# Editing a minibinder against a putative ABC transporter ATP-binding protein

Target sequence: MSAAPPDSDVLWARGIVKSHHGTPALRGVSLGVREGEMLAVTGPRGSGKSTLLGCLSAQLPVDEGEVWFHGAPVHTLGRSGREKLRRERFGYVGPEPQLVPELTARENVALPLLLAGAGHRAAHRAAGDWLERLDVAALAKLRPAELRQDLRQRIAVARALAAEPPVVFADDPTAPLHRDDREQVLRILASAARSHRLTLVLATHDPALARFADRTVRLVDGRLAADEADEADESAESAEPAEPAEPAADVAVAGN

Starting binder: RERRKRRIARIIAHLEDLSEILGIGNAEILVKGDLVLVRNEDEPPTEEERAEFEREAEEEMKQ

Here is the predicted structure of the unmutated complex.
Amino acid sequence: MSAAPPDSDVLWARGIVKSHHGTPALRGVSLGVREGEMLAVTGPRGSGKSTLLGCLSAQLPVDEGEVWFHGAPVHTLGRSGREKLRRERFGYVGPEPQLVPELTARENVALPLLLAGAGHRAAHRAAGDWLERLDVAALAKLRPAELRQDLRQRIAVARALAAEPPVVFADDPTAPLHRDDREQVLRILASAARSHRLTLVLATHDPALARFADRTVRLVDGRLAADEADEADESAESAEPAEPAEPAADVAVAGN
Amino acid sequence: RERRKRRIARIIAHLEDLSEILGIGNAEILVKGDLVLVRNEDEPPTEEERAEFEREAEEEMKQ
């Protein structure tokens, strides 16, 4: 018998296990995300961050464990139920913009609104407003092939926000961007989420970008590291020399 | 026109690829001129929505 999710958690997961072709990606992950919270999931490449967001966003079924959205089970949904949930409740932006090449920037941003039942004029008007918020209104009639990658990513961010979904998932959304653009895109995303009271789940390997979040969790080898970040900070601050094994002239000079 | 048929087919293919992130499923698409209306096949455009789309497309083509 599974415990009920807390009322305050818009997303709640317990013991999520997921493998890809027999290779484990998540090894029993439990977490909750409060309504309106910005949660950052950090960790090294290969730690399972994309898989975790995929399971939480109903892109992937879990192999074991539970996922709940607003107190309703997600883990019991079939493919059609997961599609409906993503269409109606979630926004998504990943490391690739995944824009429809045949549609203009405004049409791409309007897609979630159209799928939610908005009329053509209302959807395009709202999409235009989002393009203005992201300082790309002048590009509304251009198609993705005419846009630099940072601009395509801003369009994808606008699309993720367009229907003001209760939860937005951002999987390494600044990965393709130059340094100066990364912080700006995240600031825009975070600011929009706060002003519209949306929940944001952000996966990033960059600790500096995680500072935009209200809370950070670290994923290592498919598991949440309860105190790993604290241990790292303590080591840096205390300079505890718990007896360095002799750098072992040590063969183990892995690039130091 | 053949060029428009190919454009619609490419849009459908890309929309189906986006189902993983947007939950589109099987899409129903209306295309007239440069205007595009998209719905999930289980929630198709209503008759009123179709008529409005046609009027908007005609207005765009006159410009």

All structures and outcomes here come from comparing computed models, not from measurements.

## 1. S19K/E20D/V38Y/R39Y

In the binder's first helix, S19 hydrogen-bonds to target E83 and R86, and E20 touches target Q59 and R86. On its second strand, V38 grazes target leucines and R39 hydrogen-bonds to the target backbone at L114 and A118.

The calculation disfavors this variant, which has no reliable placement. Crowding at 19 or the loss of R39's bonds could be responsible.

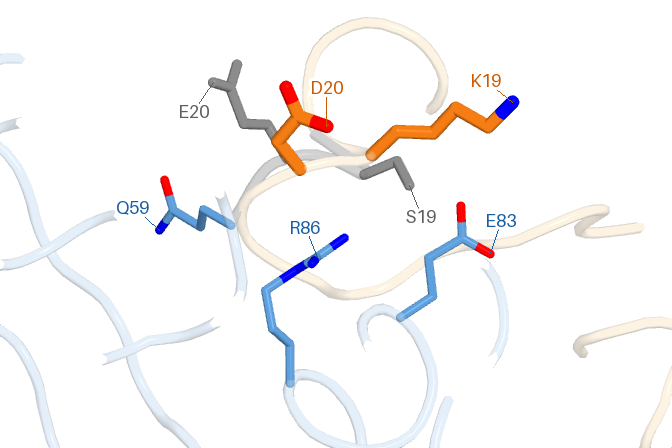
Binder edits E20D and S19K near target Q59, E83 and R86, with old side chains gray, new ones orange and target residues blue. The close-ups each come from a single predicted structure, whose polar contacts are dashed; the text counts only contacts that most of the models share.

## 2. R4E

R4, early in the binder's first helix, has no lasting target contact.

The variant comes out ahead in the prediction and becomes the baseline. E4 makes no contact either, though removing a positive charge from this arginine-rich stretch may steady the helix.

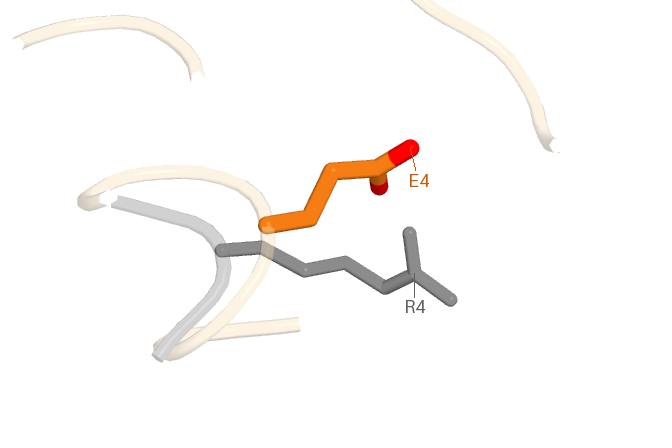
R4E, with no target residue close enough to draw.

## 3. L37Y/E43G/E59R

The binder's strand residue L37 brushes target L114, A118 and H120. Loop residue E43 has no steady partner, while E59, in the second helix, forms a salt bridge with target R121.

The modelled interface deteriorates. Y37 rests against target H120, but binder L35 loses that contact. R59 now faces target R121, probably trading attraction for repulsion.

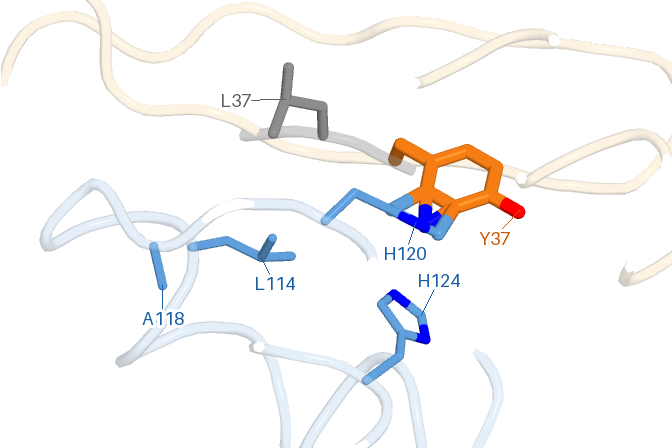
L37Y near target L114, A118, H120 and H124.

## 4. I12K/I29V/N40A

Binder I12 (first helix) and I29 (first strand) make no steady target contact. N40, on the second strand, lies against target R87.

This combination is favored by the calculation and carried forward. A40 still touches target R87, and binder D42 gains a salt bridge to it. The smaller alanine may make room, though no edit is tested alone.

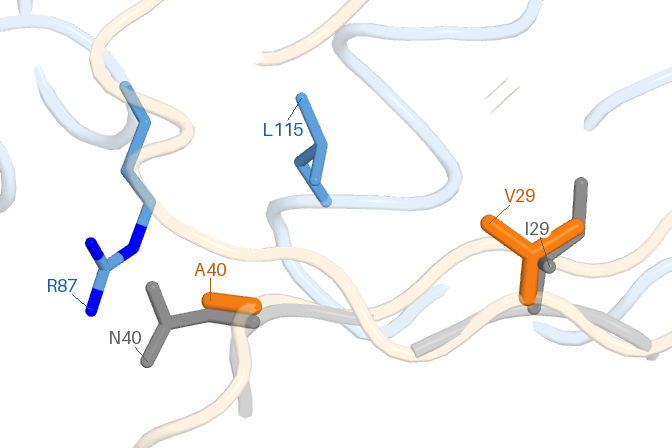
N40A and I29V with target R87 and L115.

## 5. R10H/D34E/E56K

R10, in the binder's first helix, pairs with target E102, and loop residue D34 skims target E107. E56, in the second helix, hydrogen-bonds to target H120 and touches R121.

The variant falls far behind in the prediction. H10 keeps contact without the salt bridge, K56 disengages, and binder F53 and E59 lose their partners. A lysine near target R121 plausibly repels the second helix.

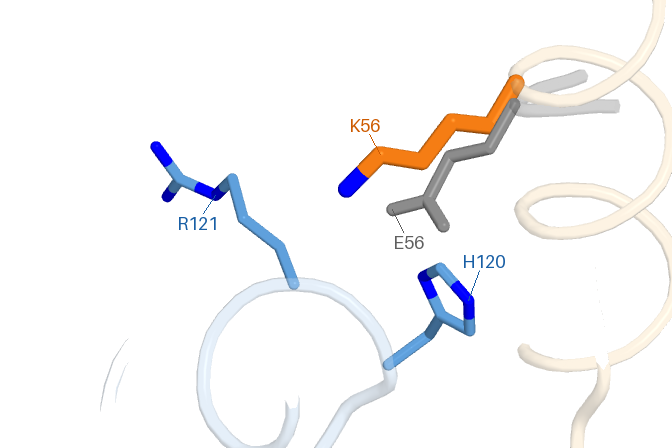
E56K beside target H120 and R121.

## 6. S19Y/D42W/F53Y/E56Y

Binder S19 bonds to target E83 and R86, and D42 pairs with target R87. In the second helix, F53 and E56 meet target H120, with E56 also against R121.

The calculation strongly disfavors this variant and finds no convincing pose. Large rings replacing the serine and acids probably disrupt both fit and charge pairing.

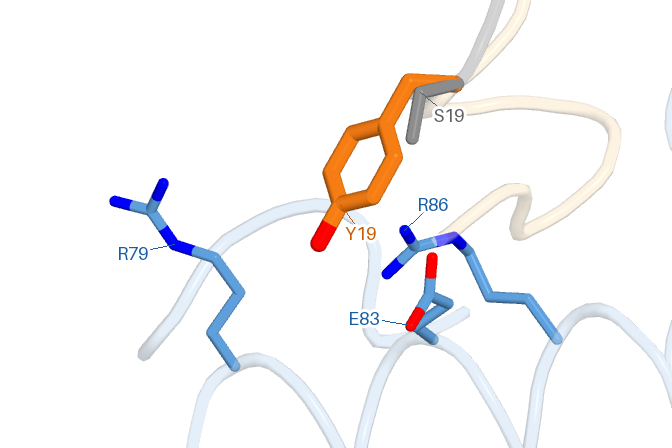
S19Y near target R79, E83 and R86.

## 7. I21Y/A40Q/D42E/E59A

I21, in the binder's first helix, nestles against target Y92 and Q98. Binder A40 and D42 engage target R87, and E59 pairs with target R121.

The modelled interface deteriorates. Y21 additionally reaches target G94 and Q40 hydrogen-bonds to target R87, but E42 and A59 have no steady partners, and binder E43 loses its bridge to target K84. The lost charge pairs may outweigh the gains.

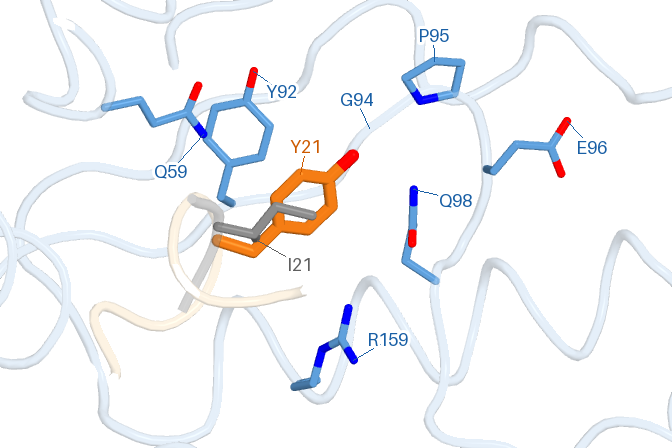
I21Y among target residues including Y92, G94 and Q98.

## 8. E41A

E41 sits in a binder loop without a steady target partner.

The prediction is essentially unchanged, and the baseline stays. A41 also touches nothing consistently, suggesting this side chain matters little.

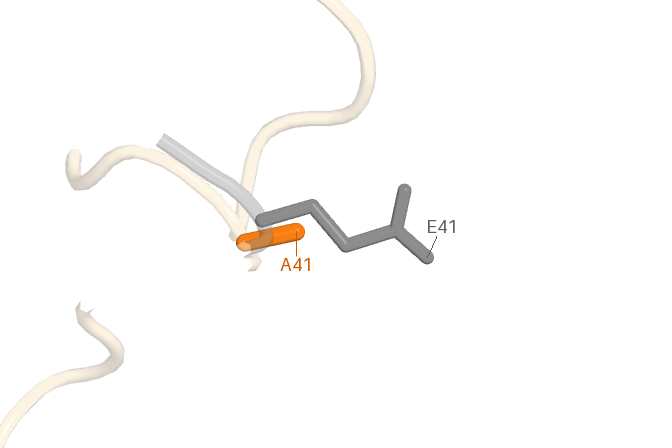
E41A, with no target residue within drawing range.

## 9. I21F/R39D/A40D/R50I

Binder I21 contacts target Y92 and Q98, R39 bonds to the target backbone, and A40 touches target R87. R50, in the second helix, has no regular contact.

This variant comes out far behind in the prediction, without a dependable pose. Aspartate cannot donate hydrogen bonds as R39 does, a likely contributor among these edits.

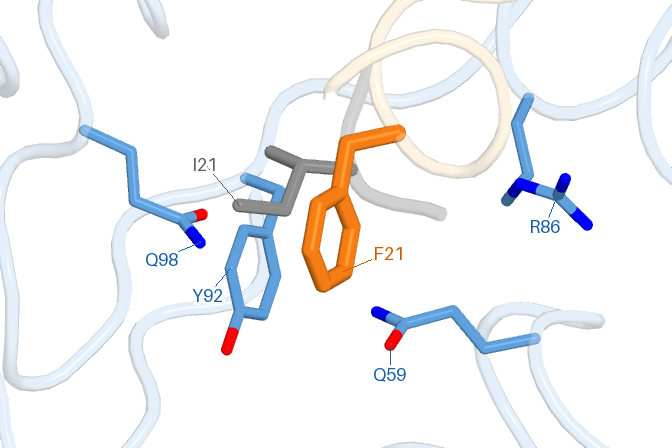
I21F near target Q59, R86, Y92 and Q98.

## 10. N26S/D34G/E41A/K62R

Binder loop residues N26 and E41 and second-helix K62 lack steady contacts, while D34 only grazes target E107.

The modelled interface improves, and all the edits join the baseline. The new residues add no contacts, but binder E20 gains a backbone hydrogen bond to target Q59, and E43 a salt bridge to target R87. The loops may settle differently. E41A alone made no difference.

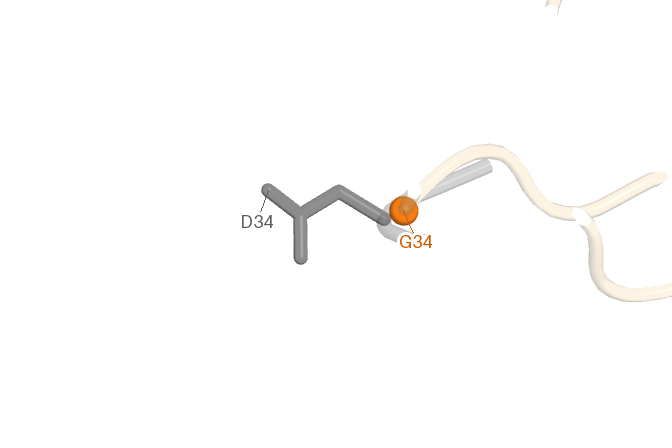
D34G, with no target residue near enough to show.

## 11. I24V/D42E

I24, in the loop after the binder's first helix, leans on target L115. Binder D42 pairs with target R87.

The calculation favors the pair, making it the baseline. Both contacts persist, and binder V38 now also reaches target L115. A smaller residue at 24 may let the strand sit closer.

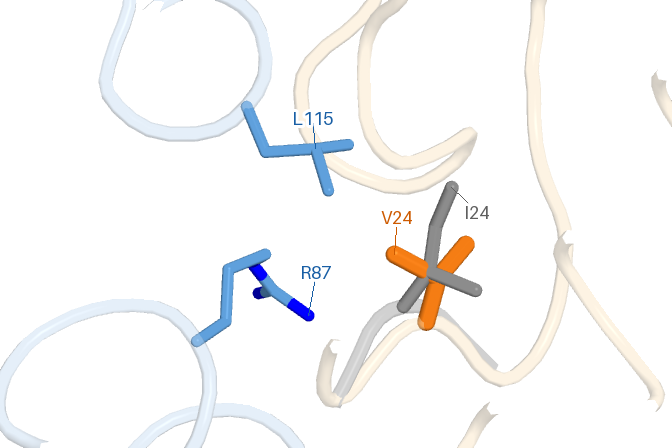
I24V beside target R87 and L115.

## 12. E20S/R39W/F53M

Binder E20 bonds through its backbone to target Q59 and R86. R39 bonds to the backbone of target L114, G117 and A118, and F53 lies against target H120.

The prediction puts this variant behind. S20 preserves the backbone bonds, but W39 merely brushes target L115 and M53 disengages. Binder V38 also loses target L111 and L114, suggesting that R39 helps hold the strand down.

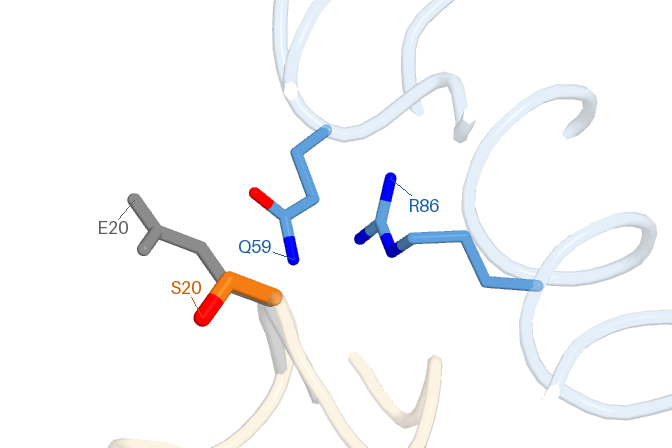
E20S with target Q59 and R86.

## 13. E4M/E42D

Binder E4 has no steady contact, and E42 forms a salt bridge with target R87.

The modelled interface holds level, so neither edit is kept. M4 remains unengaged and D42 keeps the bridge. Either acid seems adequate, hinting that I24V mattered more in variant 11.

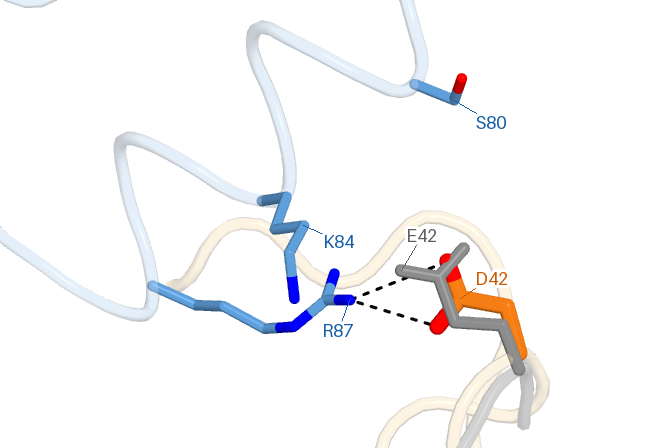
E42D near target S80, K84 and R87.

## 14. R10N/I11L/E20D/E42K

Binder R10 and E42 pair with target E102 and R87, respectively. In the first helix, I11 touches target E102 and L103, and E20 contacts target Q59 and R86.

The calculation shows no clear preference, and the baseline stands. L11 keeps its packing and D20 its backbone bonds. N10 and K42 give up their salt bridges, but K42 hydrogen-bonds to target S80 and binder E56 gains a bridge to target R121, perhaps compensating.

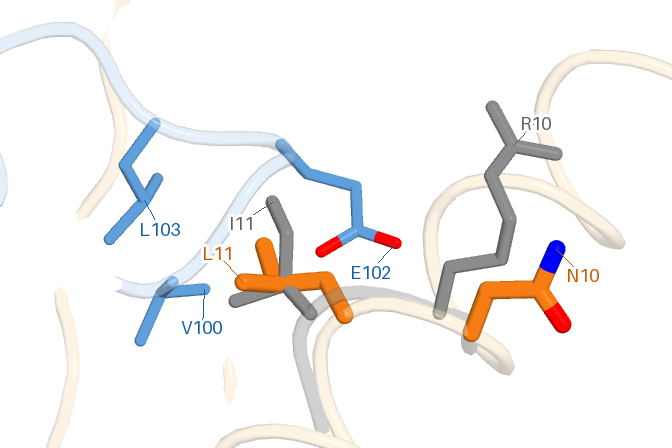
I11L and R10N near target V100, E102 and L103.

## 15. L15I/S19M/L22M

Along the binder's first helix, L15 touches target L111, S19 bonds to target E83 and R86, and L22 grazes target R87, L111, L115 and R159.

The modelled interface deteriorates sharply. I15 keeps its contact, M22 packs more extensively, and M19 reaches target R79. Methionine cannot reproduce the serine's side-chain hydrogen bonds, however, which may cost more than the packing adds.

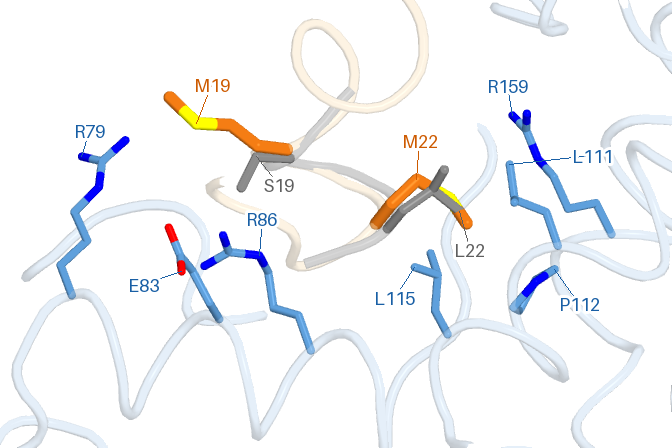
L22M and S19M among target residues including E83, R86, L111 and L115.

## 16. H14T/E20G/V38D/R39D

H14, in the binder's first helix, touches target P101 and hydrogen-bonds to E102. Binder E20 meets target Q59 and R86, V38 covers target L111, L114 and L115, and R39 bonds to the adjoining target backbone.

The variant is heavily disfavored by the calculation, with no trustworthy placement. Putting a charge against leucines while removing R39's bonds probably dislodges the strand.

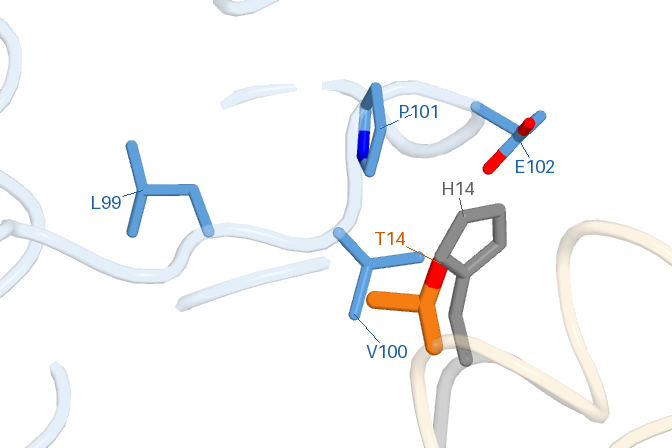
H14T near target L99, V100, P101 and E102.

## What this target wants

Variant 11 is the best overall, far ahead of the start in the prediction and with a confidently modelled interface. It carries R4E/I12K/I24V/N26S/I29V/D34G/N40A/E41A/D42E/K62R.

Final binder: REREKRRIARIKAHLEDLSEILGVGSAEVLVKGGLVLVRAAEEPPTEEERAEFEREAEEEMRQ

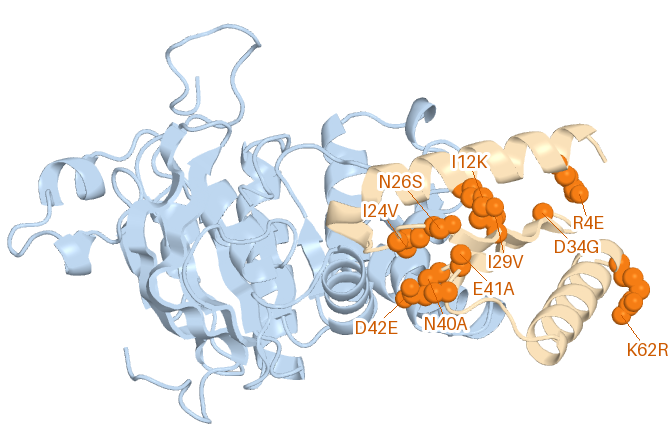
The final complex, with the target pale blue, the binder pale orange and side chains that differ from the start as orange spheres.

The predictions favor hydrophobic side chains at binder positions 15, 24 and 38, against target L111, L114 and L115. Binder I11, H14, L18 and I21 line the target's Y92 and Q98 to L103 region, while F53 meets target H120.

They also favor small, polar S19 facing target E83 and R86, R39 bonding to the target backbone, and acids at 56 and 59 near target R121. Small A40 and acidic 42 and 43 suit target R87 and K84, although 42 tolerates change, as does 20, which bonds through its backbone.

The calculations argue against larger residues at 19, aromatics at 21, replacing R39, an acid at 38 and positive charges facing target R121. Each was tried only alongside other edits, so individual blame remains an inference.